Interviewer: The target is a WXG100 family type VII secretion target from Nocardia: MGSRTREGYPIPADKNPFGLSAELIFPYDQAATLVTAAQRVGNTAVRGQVELIRKMLGNPNDVSTVLGAWQTAISELTMSIDGSDDGNGLTTARASVNARWNGSAKDAAVAYLDQLLEMTPAQRTVMKEITDQINNFSALVTQNYATAIVHITKYAAIVAELSGGLLEEIREALTLDGGSIETKILEALGQFMEETGKVIESVITYKNNLAGTMDAIITRAGEIAVPAAIAPDALDTTGWQPRNPTGPGWGSPS

The starting binder is a nanobody, numbered sequentially along its chain: QVQLVESGGGLVQAGGSLRLSCAASRRTFIGSEMAWFRQAPGKEREFVAKISYSGRYKTYGDSVKGRFTISRDNAEYLVYLQMDSLKPEDTAVYYCAAKRYVLSSGRFSPKTYWGQGTQVTVSS

The two are predicted to dock like this:
Amino acid sequence: MGSRTREGYPIPADKNPFGLSAELIFPYDQAATLVTAAQRVGNTAVRGQVELIRKMLGNPNDVSTVLGAWQTAISELTMSIDGSDDGNGLTTARASVNARWNGSAKDAAVAYLDQLLEMTPAQRTVMKEITDQINNFSALVTQNYATAIVHITKYAAIVAELSGGLLEEIREALTLDGGSIETKILEALGQFMEETGKVIESVITYKNNLAGTMDAIITRAGEIAVPAAIAPDALDTTGWQPRNPTGPGWGSPS
Amino acid sequence: QVQLVESGGGLVQAGGSLRLSCAASRRTFIGSEMAWFRQAPGKEREFVAKISYSGRYKTYGDSVKGRFTISRDNAEYLVYLQMDSLKPEDTAVYYCAAKRYVLSSGRFSPKTYWGQGTQVTVSS
């Protein structure tokens, strides 16, 4: 019964389950060094802070899925406007109706399609803004996480040297010069807590500001004017006239 | 994590038909733009078709328009390429592709993932 987790920090078999680049892989060995040193000197806060840092990125694959879903929605909206190889969009439908017909019913249909088309840039802008905000927050979290794991590595090295990772002669010199090794370890852990606390506060501050930004986007989304449904009699084709009576579909000259 | 598996390739005579399939994991399929590409020997990889998530909007390369049809089964996480009126110049390795946002250089950016490909050979 190995006791990897009994007094120390658990280290998983797969240290990179999300396939992150090397500079973003959580430094499990250094985290274990730091947590072990903290436990030996009675510091109970470092383990919790290290866990907060480890979890800071969450699940990048879930973020990938959300961003992909938003990009798919933007692409689908764009194609519903512009059309595709085997489907009309609003733009191509408007052009076809305008080119092939005359009369007041045609004018009403084209005007309605123009009203629909006028709202679509605002819709795409809102969706793009949401996507950009998700990625901007993720980028800020990733940068702060990268900083925090550098602190884990730095302070793990410091406490390893203080804990007798050095030659015995150096350890004896530190003891003879006054402060206990335990006091120096506690000071290093305090600096670790302070520096990583600043990183965590930066993420919290951005998260709070993001809530206001998202509220503003939602407000603009609610202000997008949606045209009323076209009146049924406006689409009555009994008054429609082909634009070129001698062309295809009506009034051949022969 | 990201897995795309093509099947249905083979040898067919000119004028014949084949149907290719691409199976994706649920995580890969949802939130990903899906497409088919092909690569003939000595040529660069060529866009063949893509399909919107809803299946309503399809885009084709000029060399295959009117002959190939892309479709998807969202319940089974499958994308298909129906290839009709095949020509010897359609001979290539056909790849399924998924575009996913992945964390790179501190931001989530789109990255294309490829299946291993399936050989299609059209004899004259």

Designer: Every structure and binding change here comes from a computational model rather than a measurement.

Interviewer: Could S52V, T59L and Y101D together give the binder a tighter hold?

Designer: No, a looser hold is predicted, with no reliable pose. Originally, Ser52 in CDR2 hydrogen-bonds to target Glu76, Thr59 grazes target Asp85, and Tyr101 in CDR3 contacts target Ser64, Leu67 and Gln71. Valine lacks serine's hydroxyl and aspartate lacks tyrosine's ring, so either loss could matter.

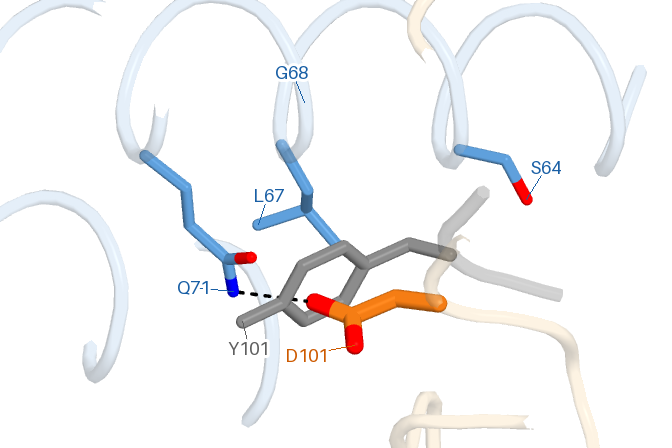
Y101D near target Ser64, Leu67 and Gln71, with the old side chain gray, the new one orange and target residues blue. These views use one predicted model apiece and draw its polar contacts as dashes; the text counts only contacts that most of the models share.

Interviewer: What would you expect from G106M?

Designer: Stronger binding, probably. Gly106 in CDR3 only brushes the target, whereas methionine packs against its helical residues Leu24, Thr142, Gln143 and Ala146. The long, flexible side chain seems to fill unused space. Binder Gly31 also gains a backbone hydrogen bond to target Thr72, while Tyr101 loses its bond to target Gln71. This becomes the baseline.

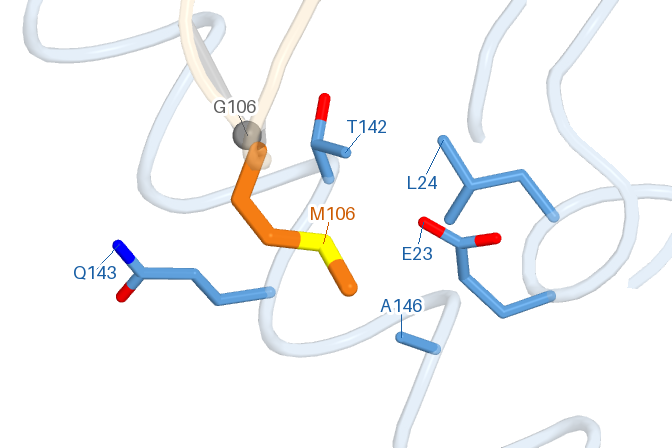
G106M near target Leu24, Thr142, Gln143 and Ala146.

Interviewer: How would you classify the effect of Y57G on binding?

Designer: Decreased, in the prediction. Tyr57 in CDR2 lies against target Glu76, Met79, Ser80 and Ser84, which glycine cannot cover. Binder Tyr53 and Lys58 also lose backbone hydrogen bonds to target Glu76 and Asp85, respectively, suggesting that the ring steadies the loop.

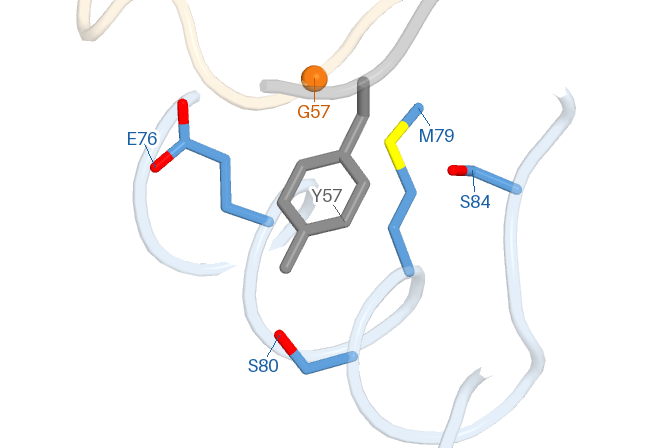
Y57G near target Glu76, Met79, Ser80 and Ser84.

Interviewer: Does the binder bind better with S32A, M106G and K111D?

Designer: No, it is predicted to bind far worse. The methionine's packing disappears, and binder Tyr60 stops packing against target Asp85, though Tyr101 regains its bond to target Gln71. Position 32 in CDR1 still grazes the target and position 111 in CDR3 makes no lasting contact, so the contacts don't fully explain so large a drop.

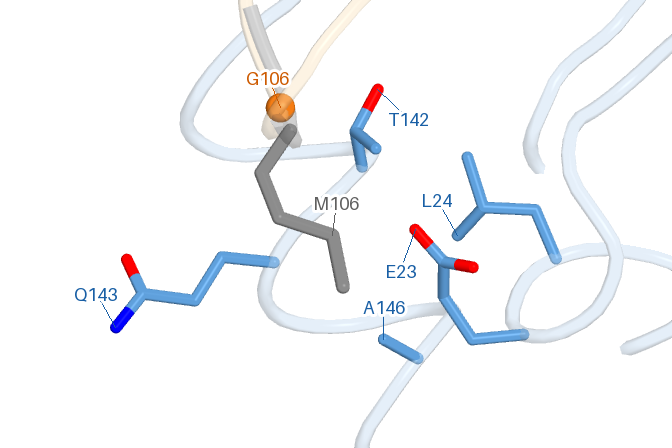
M106G near target Leu24, Thr142, Gln143 and Ala146.

Interviewer: Does the mutant with S54G, L103V and M106L retain less affinity than the baseline?

Designer: Yes, far less is predicted, and its placement is uncertain. Glycine removes the CDR2 hydroxyl that bonds to target Glu76. In CDR3, Leu103 and Met106 both pack against target Leu24 and Thr142, and their shorter replacements may not reach.

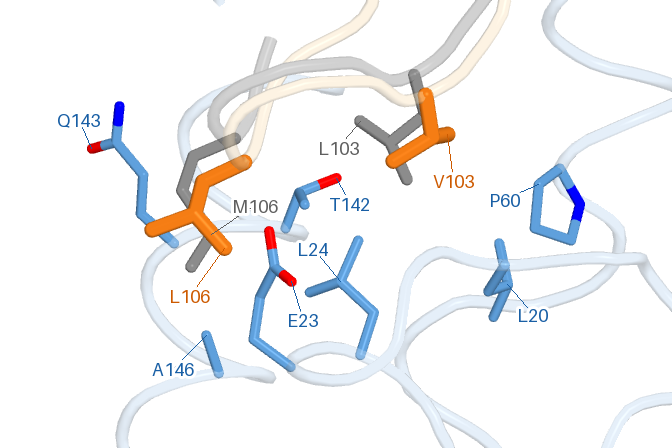
M106L and L103V near target Leu24, Thr142 and Ala146.

Interviewer: Could G31E, Y101D and R107K tighten the hold?

Designer: No, the modelled hold is much looser, without a dependable pose. Positions 31 and 101 bring negative charges toward an uncharged helical stretch of the target, around Thr72 and Leu67. In CDR3, lysine keeps Arg107's charge but may not reproduce its hydrogen bond to target Asn136.

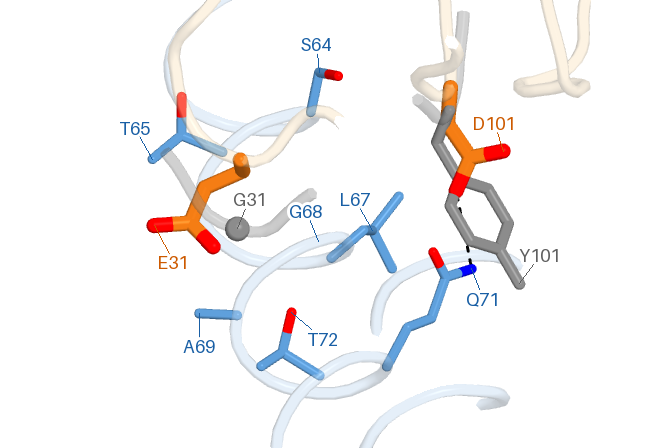
Y101D and G31E near target Ser64, Leu67, Gln71 and Thr72.

Interviewer: What would you expect with I30H, Y53H and F108V?

Designer: Much weaker binding, likely, and no trustworthy pose. Ile30 in CDR1 only skims the target, but Tyr53 in CDR2 rests on target Thr72, and Phe108 in CDR3 covers target Pro60, Val63, Ser64, Leu67 and Ser138. Shrinking both aromatic residues plausibly costs packing.

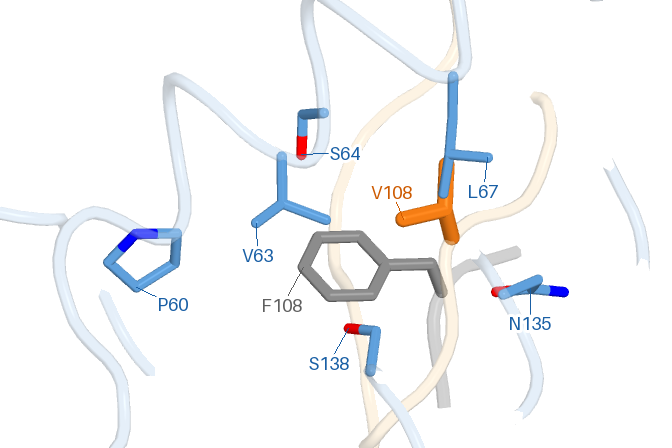
F108V near target Pro60, Val63, Ser64 and Leu67.

Interviewer: Classify the effect of G31F, Y53T and L103V.

Designer: Predicted binding is sharply decreased, with no settled pose. Phenylalanine might crowd target Thr72 where Gly31 approaches it, while smaller side chains at 53 and 103 could sacrifice packing. These effects can't be separated.

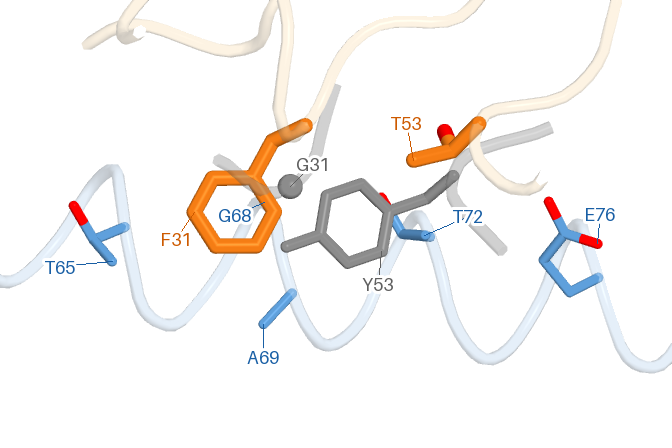
G31F and Y53T near target Ala69, Thr72 and Glu76.

Interviewer: Is binding better with Y57R, R100N and V102P?

Designer: No, the model rates it far worse and cannot place the binder reliably. A charged chain replaces the ring against target Met79. In CDR3, Arg100 packs against target Ser64, which the shorter asparagine may miss, and proline could distort the loop at the lightly contacting position 102.

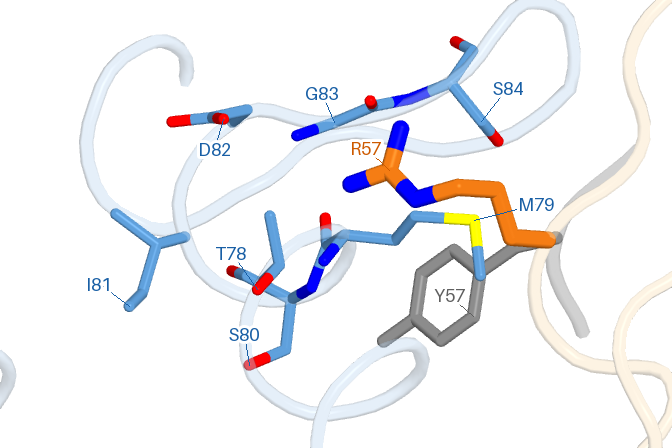
Y57R, laid onto the earlier design's pose, near target Met79, Ser80 and Ser84.

Interviewer: Does the mutant with I30G, T59Y and F108Q retain less affinity?

Designer: No, it is predicted to hold more. Where Thr59 hardly reached the target, tyrosine packs against its Met79 and Ser84 and hydrogen-bonds to its Gly83 backbone. Gln108 keeps much of phenylalanine's packing, and its amide adds hydrogen bonds to target Ser64 and the Pro60 backbone. Position 30 loses only a glancing contact. Both new polar groups look well suited, though no edit is isolated. All three enter the baseline.

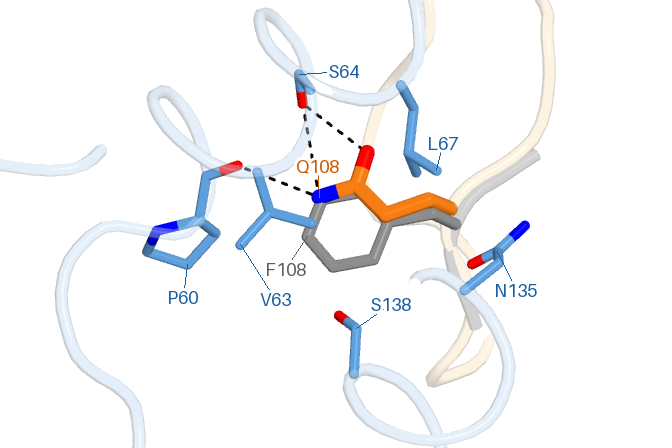
F108Q near target Pro60, Val63, Ser64 and Leu67.

Interviewer: Could Y59L, V102L and M106V give a tighter hold?

Designer: No, a far looser one is computed, with the pose in doubt. Leucine cannot make Tyr59's hydrogen bond, and valine probably falls short of the target surface Met106 covers. Val102 only grazes target Ser64, so the effect of enlarging it is unclear.

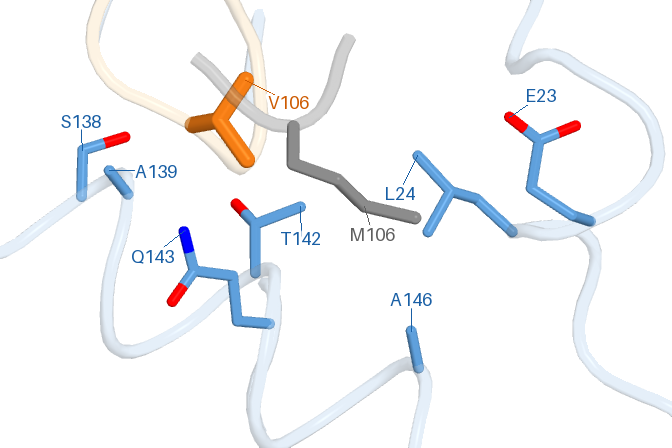
M106V, laid onto the earlier design's pose, near target Leu24, Thr142 and Ala146.

Interviewer: What should we expect from T28I, G31T and E33L in CDR1?

Designer: Expect stronger binding. Thr31 keeps the backbone hydrogen bond to target Thr72 and adds packing against it and Ala69, so a compact side chain appears to fit. Position 28 still has no lasting contact, and 33 still brushes target Met79, though removing its charge could help too. All three join the baseline.

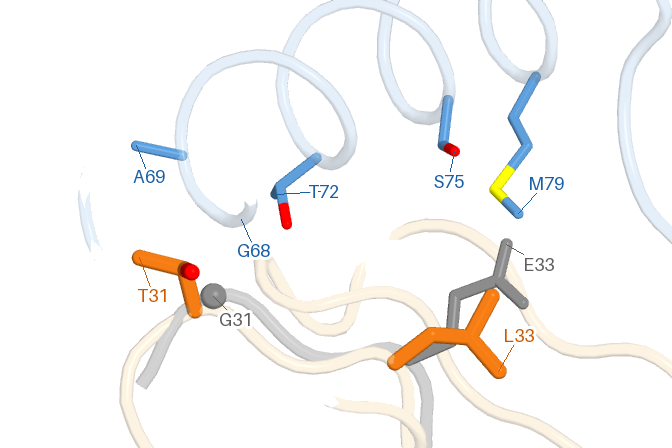
G31T and E33L near target Ala69, Thr72 and Met79.

Interviewer: How do you classify S52D, Y53R and R107H?

Designer: As greatly decreased predicted binding. Asp52 replaces a hydrogen bond to target Glu76 with a nearby like charge, which should repel. Arg53 still packs against target Thr72 but loses the backbone bond to Glu76. His107 keeps only target Ala139, giving up Asn135 and Asn136.

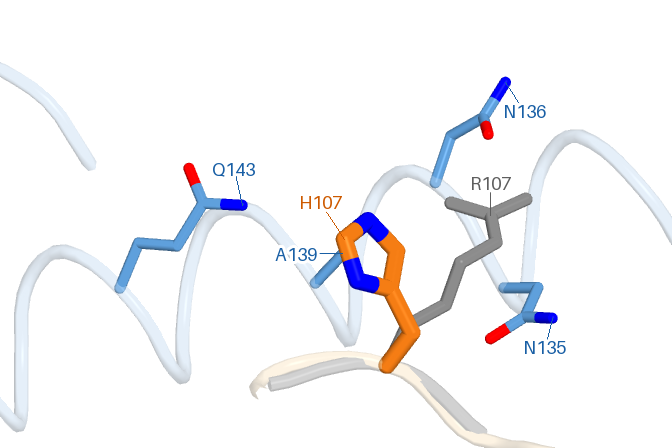
R107H near target Asn135, Asn136 and Ala139.

Interviewer: Does the binder bind better with R27L?

Designer: No, the prediction is about the same. Arg27 in CDR1 touches target Asn61 and leucine makes no lasting contact, so that interaction seems dispensable. The baseline keeps arginine.

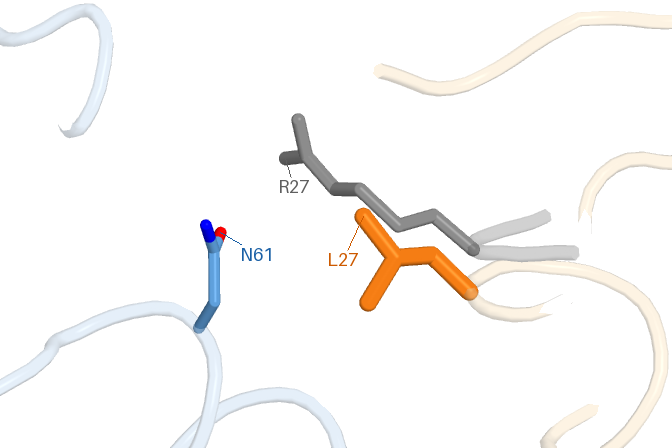
R27L near target Asn61.

Interviewer: Does the mutant with T31A, Y57S and R107G retain less affinity?

Designer: Yes, much less is predicted. Ala31 trades target Ala69 and Thr72 for Gly68, Ser57 swaps broad packing for a bond to the target's Ser75 backbone, and Gly107 loses the bond to target Asn136. Despite some new packing elsewhere, binder Tyr53, Ser54 and Lys58 lose backbone hydrogen bonds, echoing the earlier removal of Tyr57's ring.

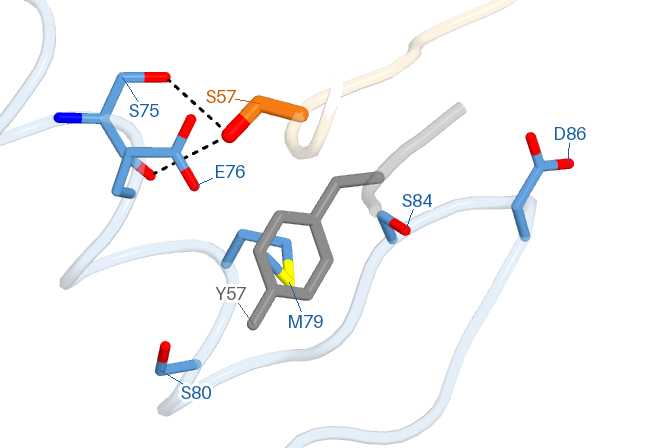
Y57S near target Ser75, Glu76, Met79 and Ser84.

Interviewer: Which design is best overall?

Designer: The one carrying T28I, I30G, G31T, E33L, T59Y, G106M and F108Q, with a confidently modelled interface and far better predicted binding than the start: QVQLVESGGGLVQAGGSLRLSCAASRRIFGTSLMAWFRQAPGKEREFVAKISYSGRYKYYGDSVKGRFTISRDNAEYLVYLQMDSLKPEDTAVYYCAAKRYVLSSMRQSPKTYWGQGTQVTVSS

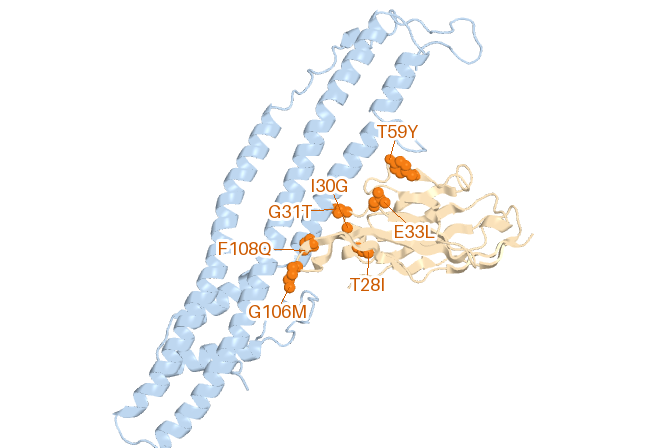
The whole final complex, target pale blue and binder pale orange, with side chains that differ from the start as orange spheres.

Interviewer: What does this target want from a binder?

Designer: The predictions favor hydroxyls at binder positions 52 and 54 for target Glu76, and tyrosines at 53, 57 and 59 along the target's Thr72 to Ser84. Binder Lys58, Tyr60 and Lys65 hold target Asp85, the last through a salt bridge. Compact threonine suits position 31.

In CDR3, they favor Tyr101 and the hydrogen-bonding Gln108 around target Ser64 and Leu67, long hydrophobic side chains at 103 and 106 against target Leu24 and Thr142, and Arg107 reaching target Asn136.

They disfavor negative charge near target Glu76 or at binder position 101, and shortening the side chains that carry the packing. The evidence is clearest for Tyr57 and Met106, each tested alone; most other preferences are inferred from combined edits.